# Antibody side chains at the surface of a YppE family protein

The antibody Fv studied here covers a patch of helices and loops on a YppE family protein from Bacillaceae, a surface that mixes charged side chains with hydrophobic ones.

Target sequence: MHYPKKLLVDVEIAHKRFHLSKEEGVRGDFHSEVKPFADEVKLAADSWRALASQWIRENRPKNLHANQIETAADYLEVISVQAFFPETSKKRFLDQIQSVEFILNSMIIAVEKAKQ

Starting design: VH: QVQLTESGPGLVAPSQSLSITCTVSGFSLTKSFVHWVRQPPGKGLEWLVVIEVKGNTYYNSALKSRLSISKDNSKSQVFLKMNSLQTDDTAMYYCARSEDELYWGQGTTLTVSS VL: DIELTQSPATLSVTPGDSVSLSCRASQSIYIFLHWYQQKSHESPRLLIKYATELESGIPSRFSGSGSGTDFTLSINSVETEDFGMYFCQQYLDLPLTFGGGTKLEIK

Predicted complex (target, then binder):
């Protein structure tokens, strides 16, 4: 289950890119910047969603639920595009970043606890 | 709190030019994009142009030769100009602020008729 | 340009019916689709943003679903105030584009 750590790197990349977008005040180029990143994140997030949902059904962790996986996967798709848009609400973007980071870290912790 | 108000001439003859002003309040033109969108009577919505926070512009390619957009940040005003008007330019004209989604003004009607 | 195709063009229903309106994009727009309601002589009103997120103040009988190219707006138990036009709009790339609309009318 390496996807949570990979997706956390993608979240960090998105967060840094968002600050640049706000500073520049222009949208990122769709074909050369936005699409390559968004498609890569979507592929990883969809793969993680499938594996994590199955893992939760099998292991029934106490503090991690399937609807959180769906939320995080949806937010990953959104933030991977919004990072390139200076018109994106800063509060909305940062709240979504924090939510995704929390859920991904919770998944890592839950998997490690199950090994013990 | 956020308001956008369009004002324009109402009626214009063919071949003349349109000038419409969007006056905004509740947000700063230095932090938000403003778009123009039109809707011919009984028809769908057509996006025209955006002016970005630093003044960069992107135009609908089919109308680019006839459109220009500018703004005055200190007056909280955005200006749309369209040249060589024809009767099929008759429509409701909206300005809209974007922050994640469009927030629309009430619109102003333009009729192009001889 | 990203084209949005809405169907059906018209839905005739009785209050209390549940309905679904379709929007198809010519390419993947991920979840960057908004739904608007427009009543006669009014500006568009935002209902759903980012395919599924209900806008504050919109009744819970409205919901959105889909991603990629296929999107649905659902209205559970249509009320008389819901009759009007419904537009989808993509927010992924410039130029911004709109669907042709679905008219929801009383049967």
């Amino acid at each position: 289950m390496h996807y949570p750590k990979k997706l956390l790197v993608d979240v960090e990349i998105a967060h840094k890119r968002f600050h640049l977008s706000k500073e520049e005040g222009v949208r990122g180029d769709f074909h050369s910047e936005v699409k390559p990143f968004a498609d890569e994140v979507k592929l990883a997030a969809d793969s993680w969603r499938a594996l994590a949902s199955q893992w939760i059904r099998e292991n029934r962790p106490k503090n991690l639920h399937a609807n959180q996986i769906e939320t995080a996967a949806d937010y990953l798709e959104v933030i991977s595009v919004q990072a390139f848009f200076p018109e994106t609400s800063k509060k909305r973007f940062l709240d979504q970043i924090q939510s995704v980071e929390f859920i991904l870290n919770s998944m890592i912790i839950a998997v490690e606890k199950a090994k013990q | 709190q956020v308001q956008l108000t369009e004002s324009g001439p109402g009626l214009v003859a063919p071949s003349q030019s349109l000038s419409i002003t969007c006056t905004v309040s509740g947000f700063s033109l230095t932090k938000s994009f403003v778009h123009w969108v039109r809707q011919p009577p009984g028809k769908g919505l057509e996006w025209l142009v955006v002016i970005e926070v630093k003044g960069n512009t992107y135009y609908n390619s089919a109308l680019k030769s006839r459109l220009s957009i500018s703004k005055d940040n200190s007056k909280s005003q955005v200006f749309l100009k369209m040249n060589s008007l024809q009767t099929d330019d008759t429509a409701m004209y909206y300005c809209a602020r974007s922050e994640d989604e469009l927030y629309w003004g009430q619109g102003t009607t333009l009729t192009v008729s001889s | 340009d990203i084209e949005l195709t809405q169907s059906p063009a018209t839905l005739s229903v009785t209050p209390g019916d549940s309905v679904s309106l379709s929007c198809r994009a010519s390419q993947s727009i991920y979840i960057f689709l908004h739904w608007y309601q427009q009543k006669s002589h009014e500006s568009p009103r935002l209902l759903i943003k980012y395919a599924t997120e209900l806008e504050s103040g919109i009744p819970s009988r409205f919901s959105g679903s889909g991603s990629g190219t296929d999107f649905t707006l659902s209205i559970n138990s249509v009320e008389t105030e819901d009759f009007g036009m419904y537009f989808c709009q993509q927010y992924l790339d410039l130029p911004l584009t709109f669907g042709g609309g679905t008219k929801l009318e009383i049967k």

One side of the patch runs from Glu23 to His31. The other comprises a helix bearing Glu77, Val78, Val81 and Gln82, a loop from Phe85 to Ser89, and Arg92. Binder residues are always labelled heavy or light, and numbering is sequential along each chain. All structures and outcomes below are computed, so they are plausible predictions that no measurement has confirmed.

## 1. Light Y30V and Y91D

With light Y30V and Y91D, the mutant ranks higher than the starting design and becomes the running best. Light Tyr30, in CDR-L1, lies against Ala38, Asp39, Lys42, Glu77 and Val81 and hydrogen-bonds to Asp39, whereas valine reaches only Glu77. In CDR-L3, light Tyr91 merely grazes the target, while the backbone of light Asp91 hydrogen-bonds to Arg27.

Elsewhere, heavy Phe33 gains Gly25 and Arg27, and heavy Asp100 trades a hydrogen bond to Gln82 for another to Ser89. Heavy Glu99 loses Ser89, and light Phe32 loses Val78. The Fv may be settling differently, but neither swap can be credited alone.

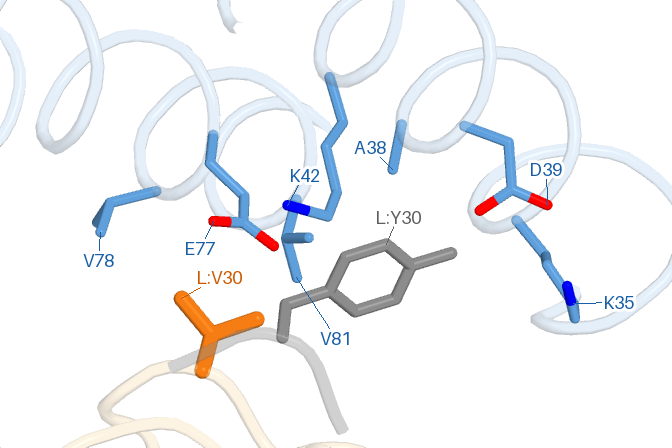
Light Y30V near Asp39, Glu77 and Val81, with the old side chain gray, the new one orange and target residues blue. Dashes in these pictures mark polar contacts in a single prediction; some don't hold up in repeat predictions, and the text doesn't count them.

## 2. Heavy S98V and light D93I

Heavy S98V with light D93I ranks far lower than the running best. Heavy Ser98, in CDR-H3, hydrogen-bonds to Glu87, and light Asp93 rests against Phe30. Valine has no hydroxyl to offer the carboxylate, which may matter, but the mutant cannot be placed reliably on the target.

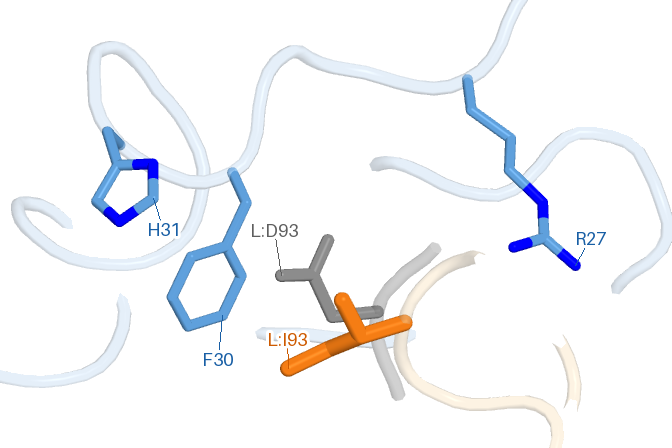
Light D93I beside Arg27, Phe30 and His31.

## 3. Heavy F33I and light F32K, K49H and Y50I

Combining heavy F33I with light F32K, K49H and Y50I is predicted to impair binding severely. Heavy Phe33, in CDR-H1, spans Gly25, Arg27, Pro86 and Glu87; isoleucine keeps only Glu87. Light Lys32 retains the ring's contacts with Val81 and Phe85 and hydrogen-bonds to Gln82, but brings charge to a hydrophobic spot.

Light His49 replaces a like-charge encounter with Arg92 by a hydrogen bond, yet light Ile50 shifts from Arg92 to Val78 and the salt bridge from light Glu53 to Arg92 disappears. The new hydrogen bonds apparently cannot offset the losses.

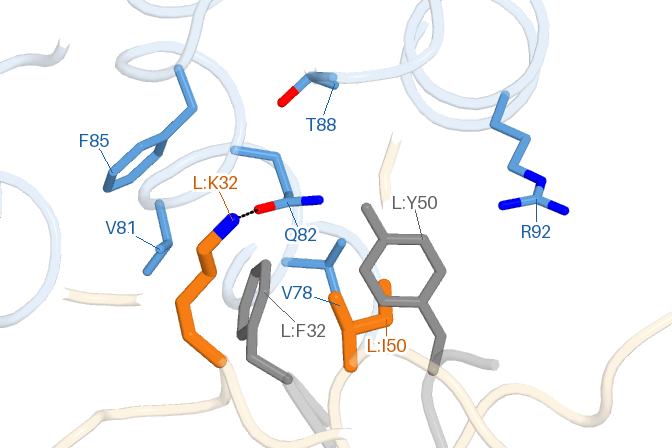
Light F32K and Y50I among Val78, Val81, Gln82, Phe85 and Arg92.

## 4. Heavy F33N

Heavy F33N alone is predicted to bind far more weakly. No dependable complex emerges, but the original ring bridges two target loops, touching Gly25 and Arg27 in one and Pro86 and Glu87 in the other. A small polar amide probably cannot cover that span.

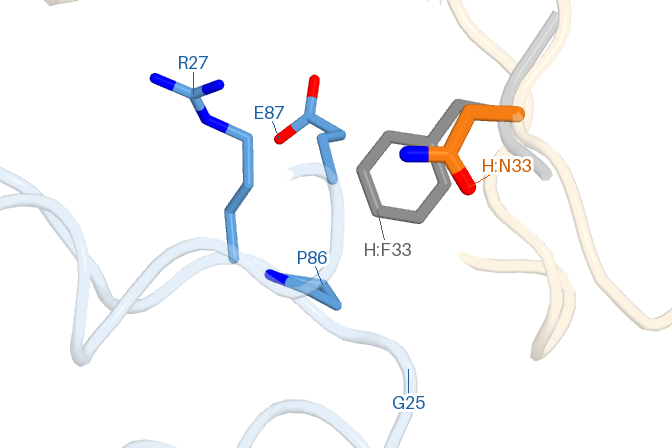
Heavy F33N laid onto the earlier design's pose, near Gly25, Arg27, Pro86 and Glu87.

## 5. Heavy D100F and light F32H

The mutant carrying heavy D100F and light F32H ranks much lower. Heavy Asp100, in CDR-H3, hydrogen-bonds to Ser89 and the Glu87 backbone and forms a salt bridge with Arg92. Phenylalanine lacks the carboxylate, while histidine makes the light-chain ring beside Val81 and Phe85 more polar. Either could explain why the binding mode becomes uncertain.

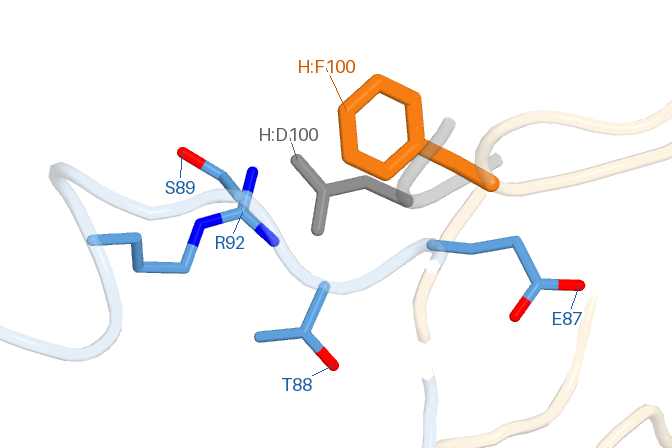
Heavy D100F beside Glu87, Thr88, Ser89 and Arg92.

## 6. Light F32Y

Light F32Y by itself is expected to bind much more weakly. Light Phe32, in CDR-L1, nestles against Val81, Gln82 and Phe85, and adding just a hydroxyl leaves no trustworthy placement. The site may lack room for that group, or a partner to compensate for burying it.

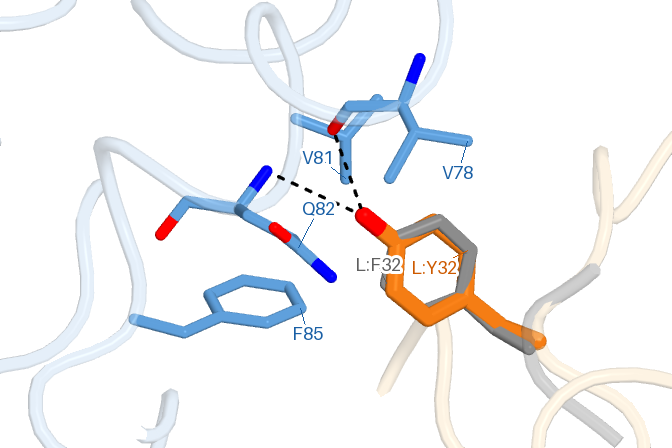
Light F32Y next to Val78, Val81, Gln82 and Phe85.

## 7. Heavy N56L and light F32V

Heavy N56L together with light F32V ranks far lower. Heavy Asn56, in CDR-H2, only brushes Val26, so suspicion falls on light Val32, which is hydrophobic but probably too short to replace the ring against Val81 and Phe85. The mutant's position is unresolved, and the swaps cannot be separated.

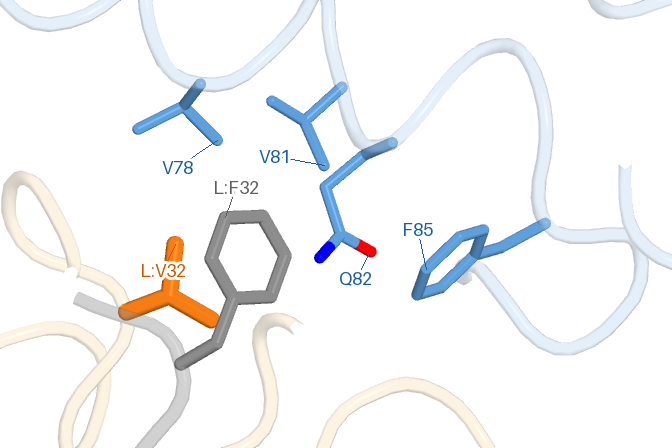
Light F32V facing Val78, Val81, Gln82 and Phe85.

## 8. Heavy S98Y and D100I, light F32L and D93S

Heavy S98Y and D100I, joined by light F32L and D93S, are predicted to impair binding greatly. The heavy swaps remove the small polar groups that engage Glu87, Ser89 and Arg92, while the light swaps alter the side chains meeting Phe85 and Phe30. With no credible complex, no single cause can be assigned.

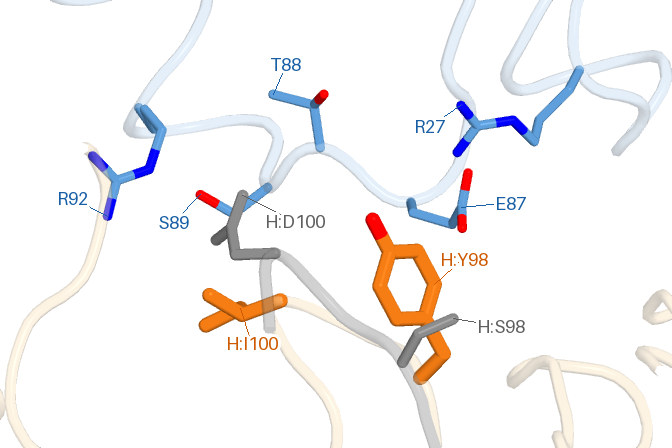
Heavy D100I and S98Y laid onto the earlier design's pose, near Glu87, Ser89 and Arg92.

## 9. Heavy K54R and light F32V, D91R and L92F

The mutant with heavy K54R and light F32V, D91R and L92F ranks much lower. Heavy Lys54 normally hydrogen-bonds to the Glu23 backbone, and light Asp91 and Leu92 hold Arg27 through their backbones. Light Arg91 might repel Arg27, and light Phe92 might crowd Phe30 and Val81, where leucine fits. The light Phe32 ring is also gone, and the docking is too uncertain to distinguish these explanations.

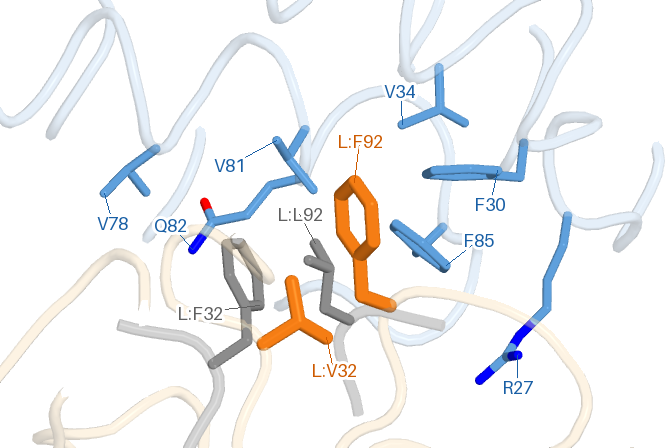
Light L92F and F32V near Arg27, Phe30, Val81 and Phe85.

## 10. Heavy V53T and light F32T, D93E and L94I

Heavy V53T with light F32T, D93E and L94I is predicted to bind far more weakly. The swaps at heavy Val53, beside Gly25, light Asp93, beside Phe30, and light Leu94, at the fringe of Arg27, are chemically modest. Replacing light Phe32 with a small polar residue is the likeliest culprit, although no reliable structure supports that inference.

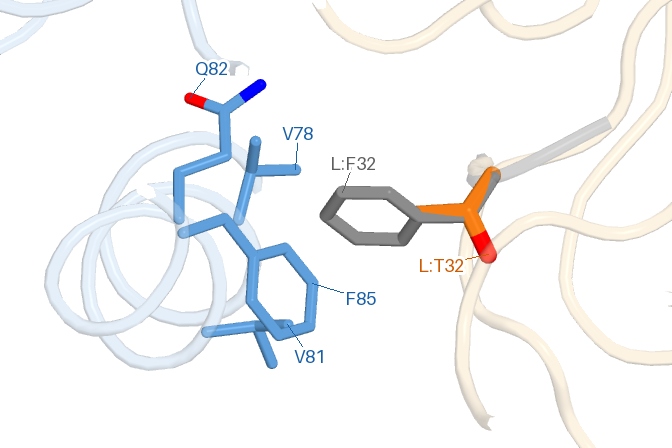
Light F32T laid onto the earlier design's pose, facing Val78, Val81, Gln82 and Phe85.

## 11. Light K49R

Light K49R ranks higher and is carried into the running best. Both lysine and arginine at this framework position put a positive charge close to Arg92, so the contacts do not explain the gain.

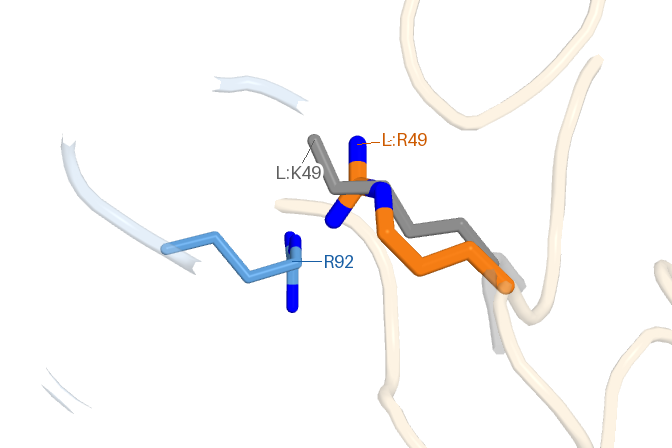
Light K49R beside Arg92.

## 12. Heavy F33Y and light I31H

Pairing heavy F33Y with light I31H is predicted to impair binding sharply. Tyrosine adds a hydroxyl to the ring lying between Gly25 and Pro86, and histidine replaces the aliphatic contact of light Ile31 with Val78. Added polarity or bulk at either site could be responsible, but the model finds no convincing arrangement.

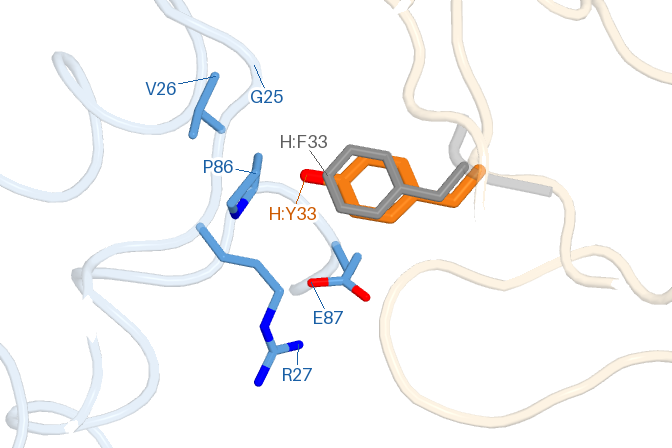
Heavy F33Y laid onto the earlier design's pose, near Gly25, Arg27, Pro86 and Glu87.

## 13. Light Y50W and D91Y

With light Y50W and D91Y, the mutant ranks far lower and cannot be positioned with confidence. Light Tyr50, in CDR-L2, leans on Arg92, where tryptophan may be too large. Light D91Y restores the starting tyrosine, which lacked the backbone hydrogen bond to Arg27, so both swaps remain suspect.

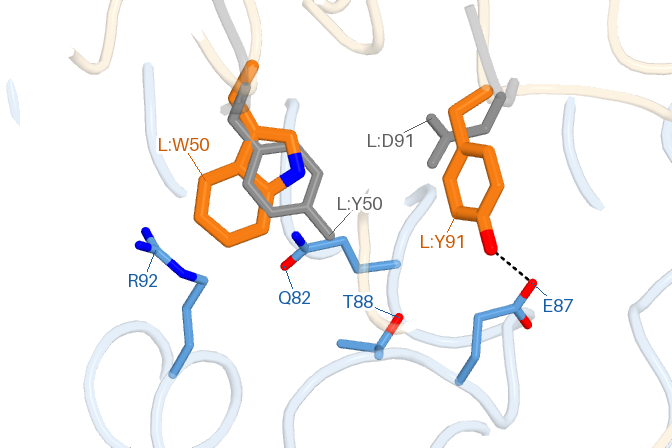
Light Y50W and D91Y around Gln82, Glu87, Thr88 and Arg92.

## 14. Heavy D100M and light L92R

Heavy D100M plus light L92R is expected to bind much more weakly. Methionine cannot reproduce the salt bridge from heavy Asp100 to Arg92, and arginine puts a charge where light Leu92 meets Phe30. Both are plausible costs, though the new contacts remain undetermined.

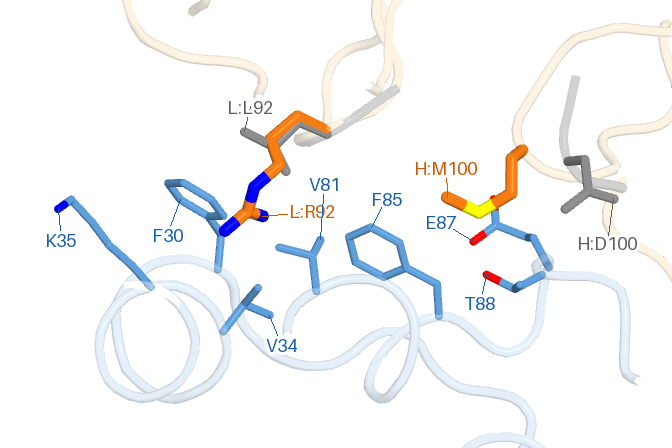
Heavy D100M and light L92R laid onto the earlier design's pose, near Phe30, Val81, Phe85 and Glu87.

## 15. Heavy V53T and light V30I, R49K and L94Y

Heavy V53T with light V30I, R49K and L94Y is predicted to bind more tightly and becomes the running best. Where heavy Val53 simply touches Gly25, the similarly shaped threonine hydrogen-bonds to its backbone. Light Tyr94 lies against Arg27, as aromatic rings often do with arginine, whereas leucine made no steady contact. Light Ile30 still meets Glu77, and the restored light Lys49 remains near Arg92.

Heavy Phe33 gives up Arg27, while heavy Asn56 gains Val26 and heavy Asp100 gains Thr88. The threonine and tyrosine offer the clearest explanation, but neither is tested alone.

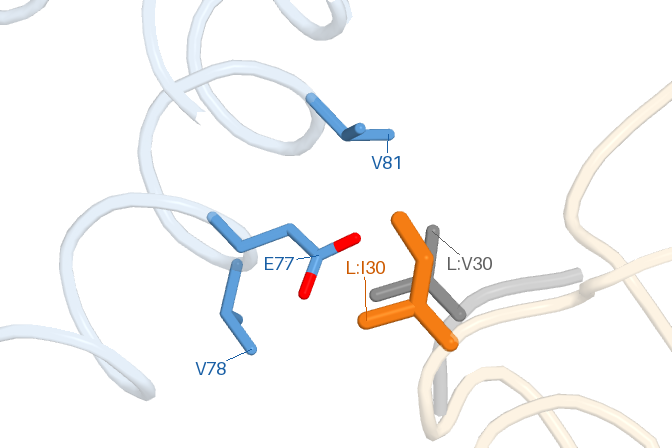
Light V30I beside Glu77, Val78 and Val81.

## What the target wants from a binder

The best design overall is mutant 15, which ranks far higher than the start and has a confidently modelled interface. Its net swaps are heavy V53T and light Y30I, Y91D and L94Y.

Final design: VH: QVQLTESGPGLVAPSQSLSITCTVSGFSLTKSFVHWVRQPPGKGLEWLVVIETKGNTYYNSALKSRLSISKDNSKSQVFLKMNSLQTDDTAMYYCARSEDELYWGQGTTLTVSS VL: DIELTQSPATLSVTPGDSVSLSCRASQSIIIFLHWYQQKSHESPRLLIKYATELESGIPSRFSGSGSGTDFTLSINSVETEDFGMYFCQQDLDYPLTFGGGTKLEIK

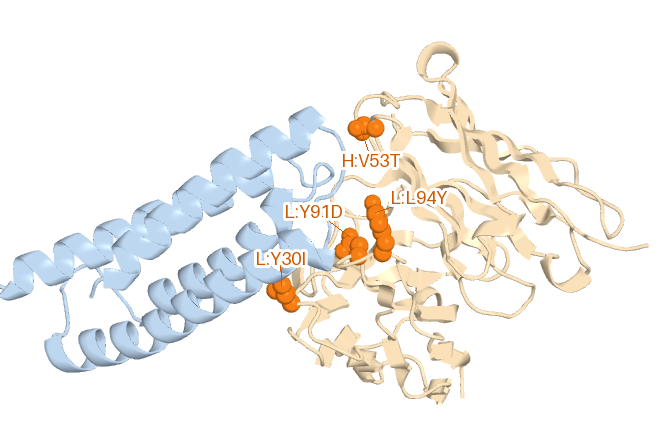
The final complex, with the target pale blue, the binder pale orange and side chains that differ from the start as orange spheres.

The predictions favor phenylalanine at heavy 33, bridging the Gly25 and Pro86 loops, and at light 32, against Val81, Gln82 and Phe85. Every mutant altering either ranks far lower, and a single swap at each is enough. With less direct support, they favor heavy Asp100 for Ser89 and Arg92, heavy Ser98 for Glu87, light Tyr50 and Glu53 around Arg92, and aliphatic light Ile31 and Leu92 against Val78 and Phe30.

The modelled gains come from around this core: an aliphatic residue at light 30, light Asp91 and Tyr94 near Arg27, and a hydroxyl at heavy 53 for the Gly25 backbone. Light 49 accepts lysine or arginine. The changes to avoid are shrinking either phenylalanine, making either more polar, and replacing the heavy Asp100 carboxylate with a hydrophobic side chain.